# A helical minibinder against DNA polymerase III subunit chi

## The site

A binder at this site has to cover greasy rings without stranding the polar groups around them. On the target, DNA polymerase III subunit chi from Paracoccaceae, W50 and F51 project from a helix that also carries D46 and Q47. The adjoining loop presents P56, F57 and P59, and E66, H67, L70, Q71 and P72 lie farther along. All structures and binding outcomes here are computed predictions, with no measurements behind them.

Target sequence: MGVLRFYHLTRAPVEQTLPKLLRRALDAGMRVQMRCSTAERAAWFDQKLWFGSDDPFLPHGVAGGEHDALQPILLDPEDRLHAGIDCLMCLEGAPVSPEDVAQLDRTFIFFDGHDADALAHARGQWKVLTGAGLGAEYWSEASGRWAMERSVPAADQRA

Starting design, 68 residues: SIKRRIQRAMDKAARQVKRIKREIEKKGDDKKKKRKLEKEYEEKKKKGMEQILSLLAELEEEEEEEEQ

Backbone model:
């Protein structure tokens, strides 16, 4: 069973938080899909990854190109899961199904802690996914750094 | 080393793509030059990614041989 994790963003926007997590996933040999809410947001994140940090470039591409199967980081505005993905990063309320989580090593859901609609949406996602029997971790910076604040075990582990 | 070559390929791709994007933003209303630069932008992204992906495949081969 893989890891399902909810990241409660408060100190920095998601585009400043993502690069470290993306690099960790790539260093672990994982292929990552960034599921975006719209095509415009996918293009926005593509541009931020091209022009962002002074750190080593994070190789990536928007889905629909010639090299989708080769991209270490694949940005996609559509509700699908590409073959060979190890880690799904869901942005800005993008949908996540229990079936997505069940077949992946890591699923990270990011939500803006300053946006009441984003909070409500993330709470709904939490209830749906844990109600389907999945375990989940809740992470925040309330302690001054990213740390797990709560977790729920998978339903088969509670037996 | 192959890891250093990968780093250089990533840096080169990022710099080339950034320069072309800035040129596109400078052209403003010149649609003909802007369209030409947008095609070059997409080609540079494609070629840069192809080199990076090729080098990553070489790294995987080396690590597999070392494990055996």
């Amino acid at each position: 069973m893989g890891v399902l994790r909810f990241y409660h963003l408060t100190r920095a926007p998601v585009e400043q938080t993502l690069p470290k997590l993306l690099r960790r996933a790539l260093d672990a040999g994982m292929r990552v899909q960034m599921r975006c809410s719209t095509a415009e947001r996918a293009a926005w994140f593509d541009q931020k990854l091209w022009f962002g940090s002074d750190d080593p470039f994070l190789p990536h591409g928007v889905a629909g190109g010639e090299h989708d199967a080769l991209q270490p980081i694949l940005l996609d505005p559509e509700d699908r899961l590409h073959a060979g993905i190890d880690c799904l990063m869901c942005l800005e309320g993008a949908p996540v199904s229990p079936e997505d989580v069940a077949q992946l090593d890591r699923t990270f859901i990011f939500f803006d802690g300053h946006d009441a609609d984003a909070l409500a949406h993330a709470r709904g996602q939490w209830k749906v996914l844990t109600g389907a029997g999945l375990g989940a971790e809740y992470w925040s910076e309330a302690s001054g750094r990213w740390a797990m604040e709560r977790s729920v075990p998978a339903a088969d582990q509670r037996a | 080393s192959i890891k250093r070559r990968i780093q250089r390929a990533m840096d080169k791709a990022a710099r080339q793509v950034k320069r072309i994007k800035r040129e596109i933003e400078k052209k403003g209303d010149d649609k003909k030059k802007k369209r030409k630069l947008e095609k070059e932008y997409e080609e540079k992204k494609k070629k840069g990614m192809e080199q990076i992906l090729s080098l990553l495949a070489e790294l995987e081969e080396e690590e597999e041989e070392e494990e055996q």

The binder meets the target with two helices. From helix 1, M10, A13, A14, V17, K18 and K21 cover the target's W50, F51, F57 and P59. From helix 2, K45, M49, E50, I52, L53 and L56 span the surface from the target's D46 to P72. Each variant is built on the best design so far, the incumbent, and compared with it. Swaps always refer to binder residues.

## Helix 2 and the interface margins

Predicted binding with K45R+E50N+I52K worsens, and the starting design stays. In that design, binder K45 forms a salt bridge with target D46 and rests against W50, binder E50 hydrogen-bonds to target H67, and binder I52 touches target F57. The variant cannot be placed with confidence. Putting a charged lysine beside F57 is a plausible cost, but the three swaps cannot be separated.

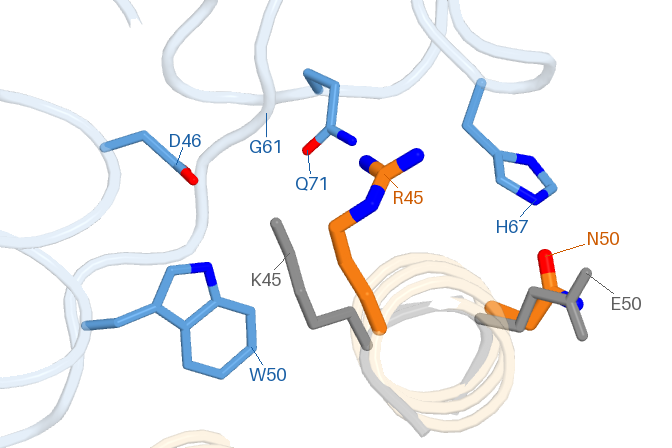
K45R and E50N are overlaid on the earlier pose near target D46, W50, H67 and Q71, with old side chains in gray, new ones in orange and target residues in blue. These views use one predicted model apiece and draw its polar contacts as dashes; the discussion ignores those that don't recur across predictions.

The computed affinity of the Y41F variant comes out about even with the incumbent's. Binder Y41 has no steady target contact, whereas phenylalanine reaches target W50 and F51. Meanwhile, binder A13 trades target W50 for F57. The hydroxyl appears dispensable, but the new ring contacts bring no clear advantage, and tyrosine stays.

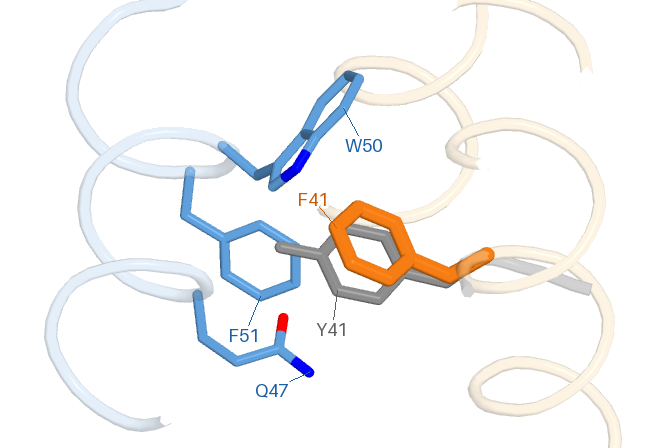
Y41F is shown with target Q47, W50 and F51, the old binder overlaid on the new pose.

Predicted affinity following K12R is essentially unchanged. Neither side chain at this helix 1 position holds a contact with the target, and both are positive, so the interface probably sees little difference. The swap is not kept.

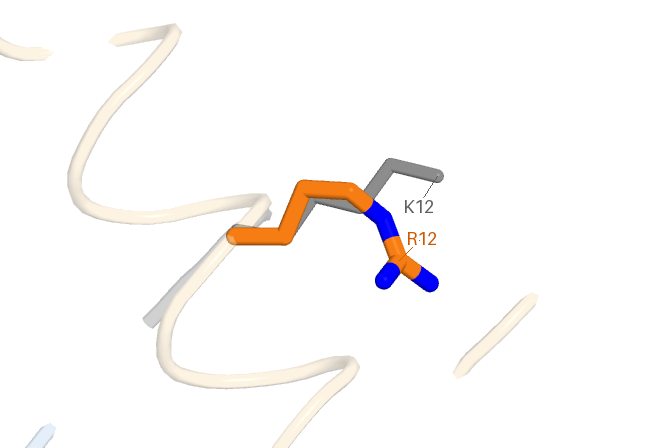
K12R is shown with no target residue close enough to draw.

L53A gives a predicted loss of affinity and is dropped. Binder L53 lies against target L70, while the alanine variant has no reliable pose. A methyl group is probably too short to maintain this hydrophobic contact on helix 2.

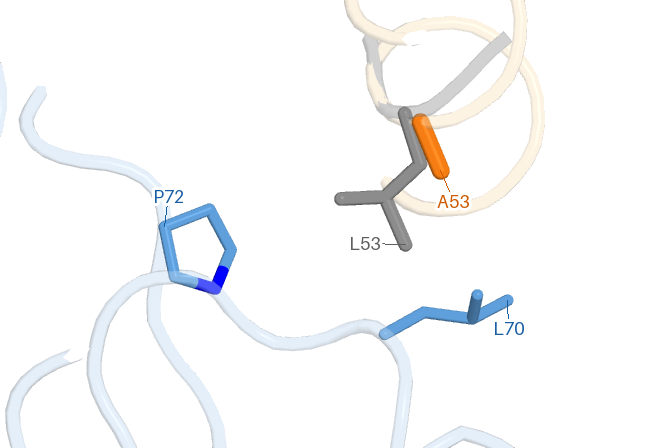
L53A is overlaid on the earlier pose beside target L70 and P72.

## Helix 1 and the aromatic patch

Modelled engagement of the target by the M10Y+V17E+K21R variant wanes, so the incumbent stands. Binder M10 covers target F57 and P59, V17 covers W50 and F51, and K21 lies along F51. No dependable complex emerges after the swaps. A carboxylate against aromatic rings, or a rigid tyrosine in place of flexible methionine, could each be responsible.

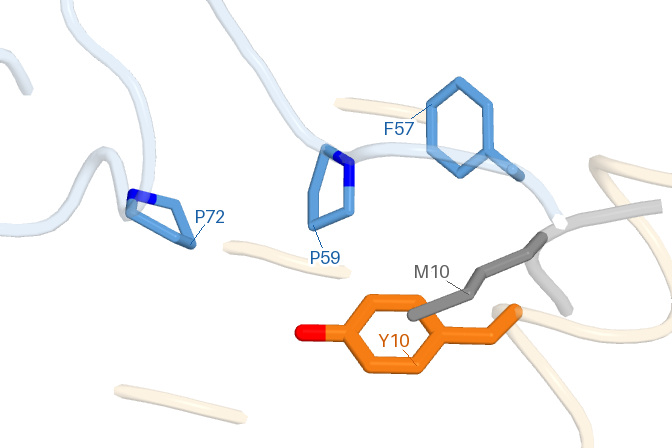
M10Y is shown with target F57, P59 and P72.

The predicted affinity conferred by Q7L trails that of the incumbent. Binder Q7 only grazes target P56, yet the leucine variant's placement is uncertain. So marginal a contact does not explain the loss, and glutamine is retained.

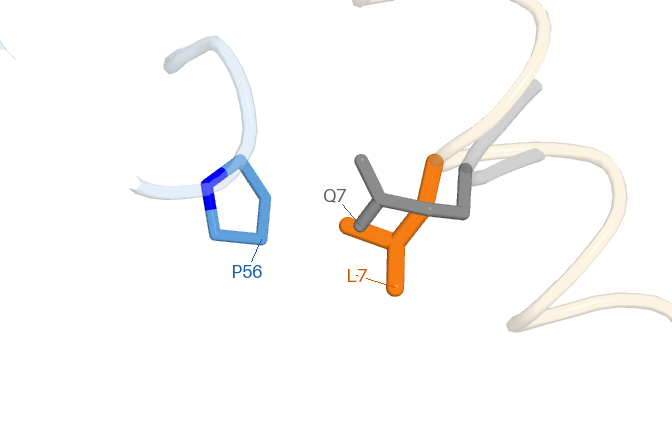
Q7L is overlaid on the earlier pose next to target P56.

Predicted binding with A14Q improves greatly, and this variant becomes the incumbent. Binder A14 offers only a methyl group to target F57. Glutamine preserves that contact and adds a hydrogen bond to the backbone of target W50. Its methylenes can lie against the ring while its amide reaches the main chain, which probably suits a spot where hydrophobic and polar surfaces meet.

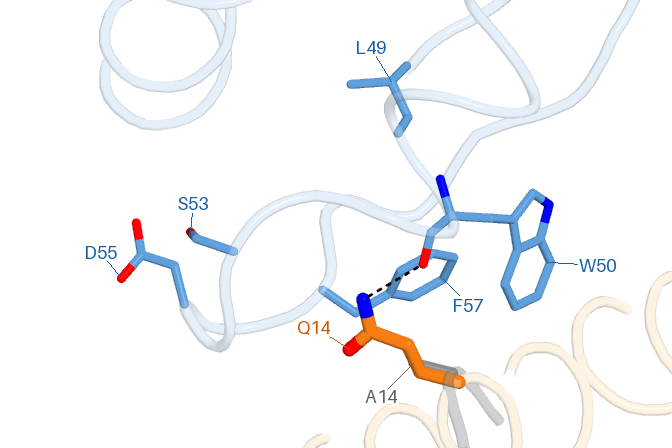
A14Q is shown among target L49, W50, S53, D55 and F57.

The computed affinity of the Q14D variant comes out far behind, and Q14 stays. Aspartate gives up the bond to the target's W50 backbone, instead touching P56 and F57 and bonding to the F57 backbone. The pose shifts: binder M10 leaves target F57, V17 leaves W50, and A13 moves from W50 to F57. Aspartate is shorter than glutamine and, when charged, cannot donate a hydrogen bond, so it apparently finds a different partner at the expense of the surrounding packing.

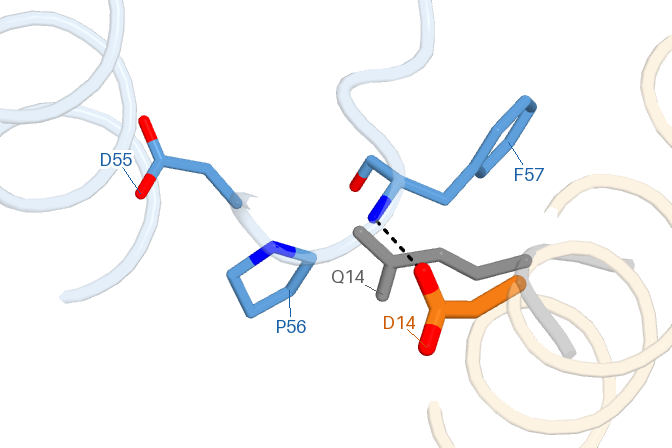
Q14D is shown with target D55, P56 and F57, the old binder overlaid on the new pose.

## Helix 2 and the surface around F51

Predicted affinity following E58Q stays about level, and the swap is not adopted. Position 58 on binder helix 2 makes no lasting target contact as either acid or amide, so its charge seems to matter little.

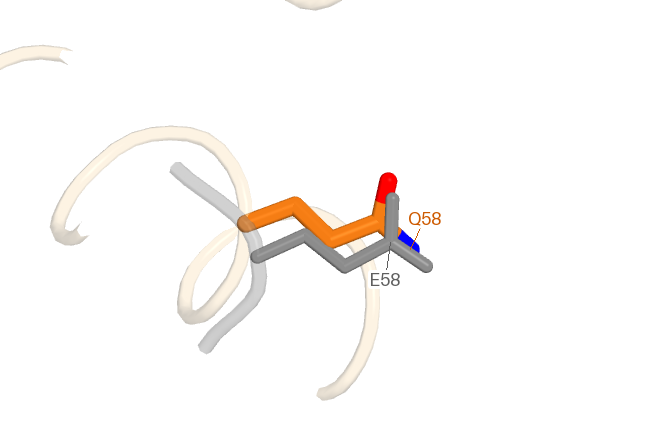
E58Q is shown with no target residue within drawing range.

Y41T brings a large predicted loss and is discarded. In the Q14 incumbent, binder Y41 leans on target F51, whereas the threonine variant yields no trustworthy pose. Since phenylalanine is tolerated in the starting design, the ring probably matters more than the hydroxyl. Threonine has less reach and is also less favorable in a helix.

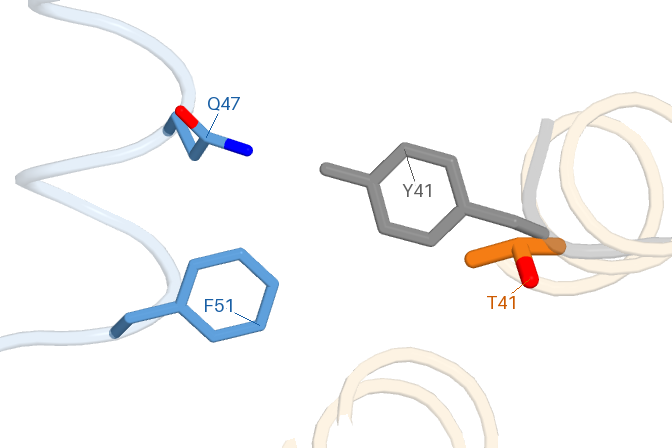
Y41T is overlaid on the earlier pose near target Q47 and F51.

Modelled engagement by the K21M+I24M+E50S variant intensifies, and all three swaps carry forward. Binder M21 keeps lysine's contact with target F51 and adds Q47, while position 24 has no steady contact before or after. In the outgoing incumbent, binder E50 touches target H67 but sits near the like charge of E66; serine removes that charge and only brushes H67. Elsewhere, binder K18 gains a hydrogen bond to the target's G52 backbone, and binder V17 and Y41 lose touch with F51. A less polar cover for F51 and relief of repulsion are both plausible contributions, though neither is tested alone.

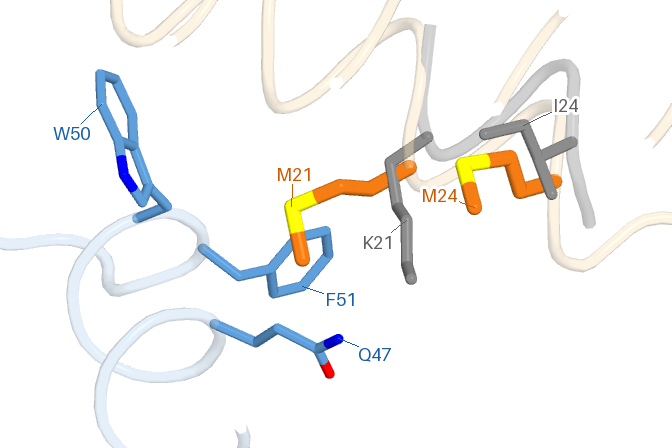
K21M and I24M are shown with target Q47, W50 and F51.

## Positions around W50

The predicted affinity conferred by V17L falls far short of the incumbent's. Binder V17 sits against target W50, and with leucine the complex is no longer confidently modelled. Both residues are hydrophobic, so shape is the likely issue: the longer side chain may not fit beside the indole. Valine is kept.

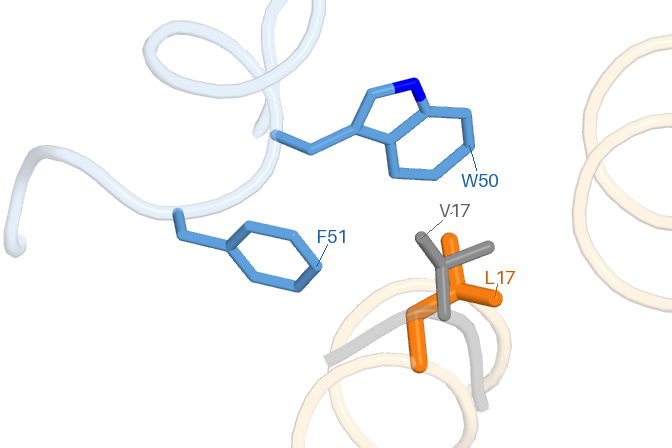
V17L is shown beside target W50 and F51.

Predicted binding with G48H worsens sharply, and glycine remains. Neither residue at this helix 2 position contacts the target steadily, but the variant loses the hydrogen bond from binder Q14 to the target's W50 backbone. The added ring may disturb how the binder's helices sit together, an indirect effect that the contacts do not establish.

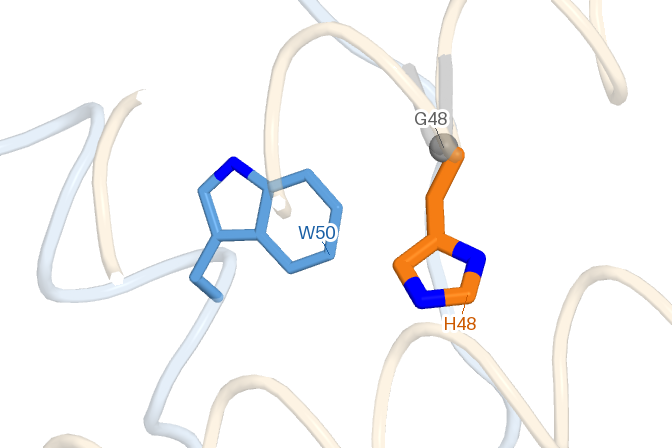
G48H is shown with target W50.

The computed affinity of the D11Q+V17A+K45F variant comes out far behind, leaving the incumbent in place. Binder D11 lies near the like-charged target D55, so neutralizing it could help in principle. However, alanine offers target W50 less surface than V17 does, and phenylalanine cannot reproduce the salt bridge between binder K45 and target D46. With no credible pose for the variant, the loss cannot be assigned to any one swap.

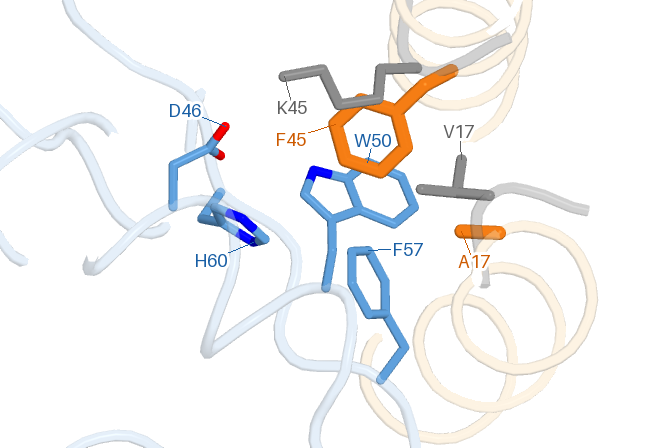
K45F and V17A are overlaid on the earlier pose with target D46, W50, F57 and H60.

Predicted affinity following K18R+M21I turns out higher, and the pair enters the incumbent. Binder R18 still lies on target F51, but replaces lysine's hydrogen bond to the G52 backbone with bonds to the backbones of F51 and S53. Binder I21 retains target Q47 and F51 and adds W50. Nearby, binder Q14 exchanges a backbone bond to target G52 for one to F51, and binder Y41 meets target Q47. Arginine's broad donor group and isoleucine's compact branching plausibly suit this helix end, although their contributions are not separated.

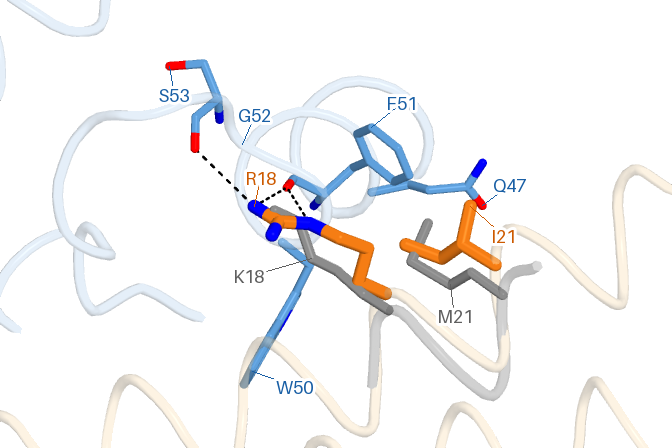
K18R and M21I are shown with target Q47, W50, F51, G52 and S53.

V17E+Y41L produces a large predicted loss and is set aside. The incumbent has binder V17 against target W50 and binder Y41 against target Q47, while the variant's pose is unresolved. Burying a charge at the indole and removing the ring at position 41 could both hurt, consistent with the other variants at these positions.

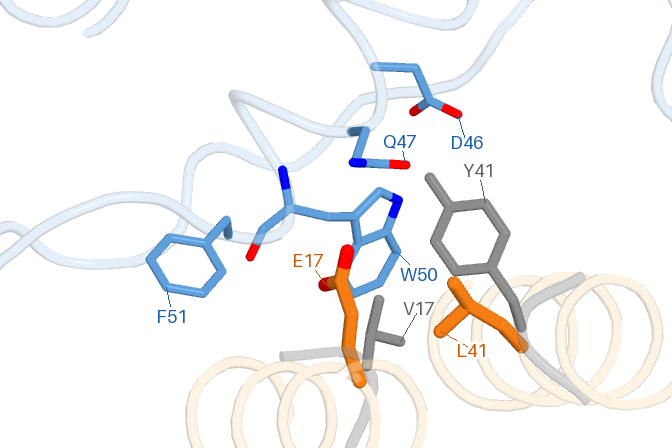
V17E and Y41L are overlaid on the earlier pose near target D46, Q47, W50 and F51.

## The P59 loop and the H67 flank

Modelled engagement by the L53Q variant wanes markedly, so leucine stays. Binder L53 now nestles among target H67, L70 and Q71, and the glutamine variant has no well-defined placement. Alanine lacks bulk here, while glutamine has comparable size but is polar. Together they suggest that the position needs both size and hydrophobicity.

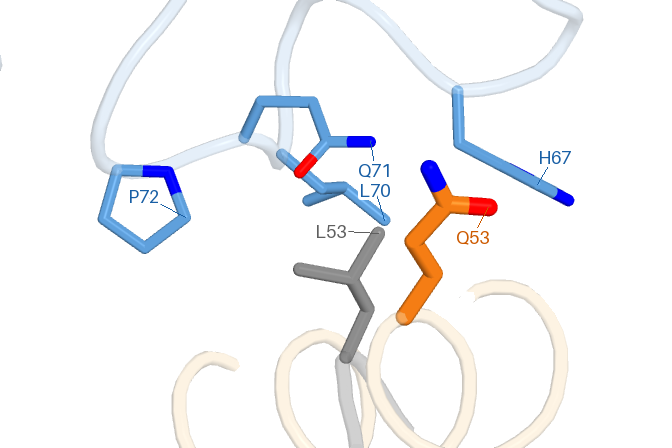
L53Q is shown with target H67, L70, Q71 and P72.

The predicted affinity conferred by M10Y+R18E+L56Y trails the incumbent's by a wide margin, and none of the swaps is kept. Binder M10 touches target F57 and P59, and binder L56 also touches P59, so two tyrosines may crowd this loop. Glutamate cannot donate the hydrogen bonds that binder R18 makes to the target's F51 and S53 backbones. These remain inferences, as the variant gives no firm pose.

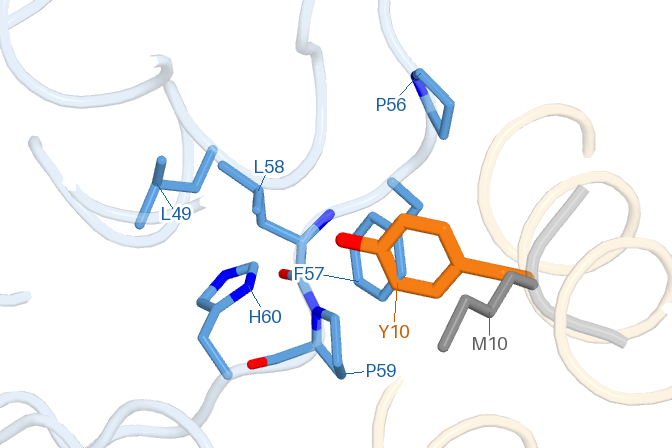
M10Y is overlaid on the earlier pose with target L49, P56, F57, L58, P59 and H60.

Predicted binding with S50H holds roughly steady, and serine is retained. Both residues at binder position 50 only skim target H67. The position appears to have room for a larger side chain without drawing any benefit from it.

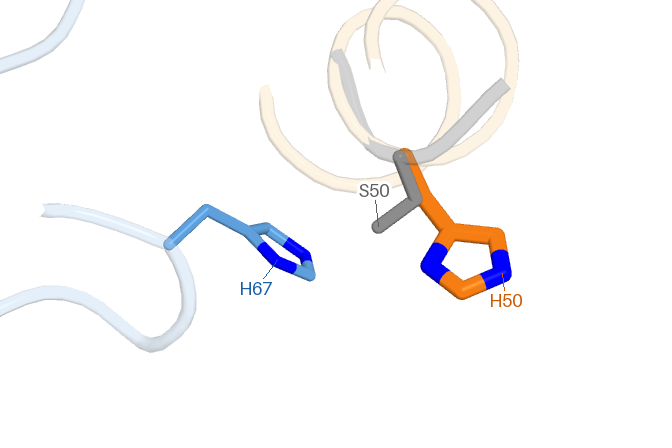
S50H is shown next to target H67.

## The best design

The best design overall is the K18R+M21I variant, which differs from the start by A14Q+K18R+K21I+I24M+E50S. Its interface is modelled with confidence, and its predicted binding is far better than that of the starting design.

Final sequence: SIKRRIQRAMDKAQRQVRRIIREMEKKGDDKKKKRKLEKEYEEKKKKGMSQILSLLAELEEEEEEEEQ

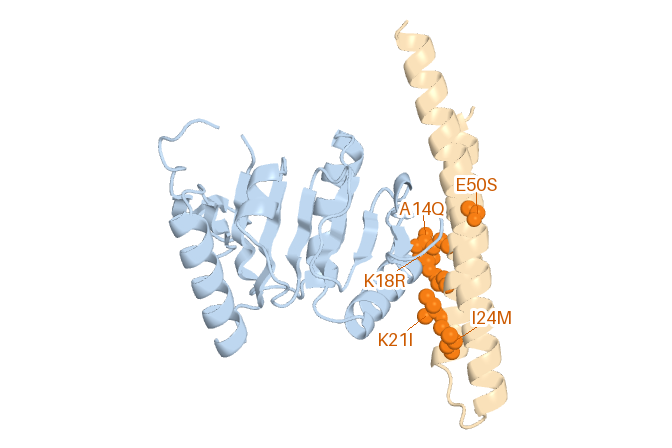
The whole final complex is shown with the target in pale blue, the binder in pale orange and the side chains that differ from the start as orange spheres.

## What the target wants

The predictions favor close nonpolar packing over the target's W50, F51, F57 and P59, bordered by hydrogen bonds to its backbone. On binder helix 1, the clearest preferences are glutamine at 14, which covers F57 and bonds to the main chain of W50 and F51, and compact valine at 17 against W50. Arginine at 18, as a backbone donor, and isoleucine at 21, as a cover for Q47, W50 and F51, are favored as a pair.

On helix 2, the predictions favor an aromatic ring at 41, glycine over histidine at 48, and a sizable hydrophobe such as leucine at 53 against target L70. The best design also retains the salt bridge from binder K45 to target D46 and the nonpolar contacts of binder M10, A13, M49, I52 and L56, though none is tested by a lone swap. Binder positions 12, 50 and 58 tolerate the single swaps tried.

The predictions disfavor aspartate at binder position 14, leucine at 7 or 17, threonine at 41, and a small or polar residue at 53. On weaker evidence from combined swaps, they also argue against acids at 17 and 18, lysine at 52 and tyrosines beside the target's P59.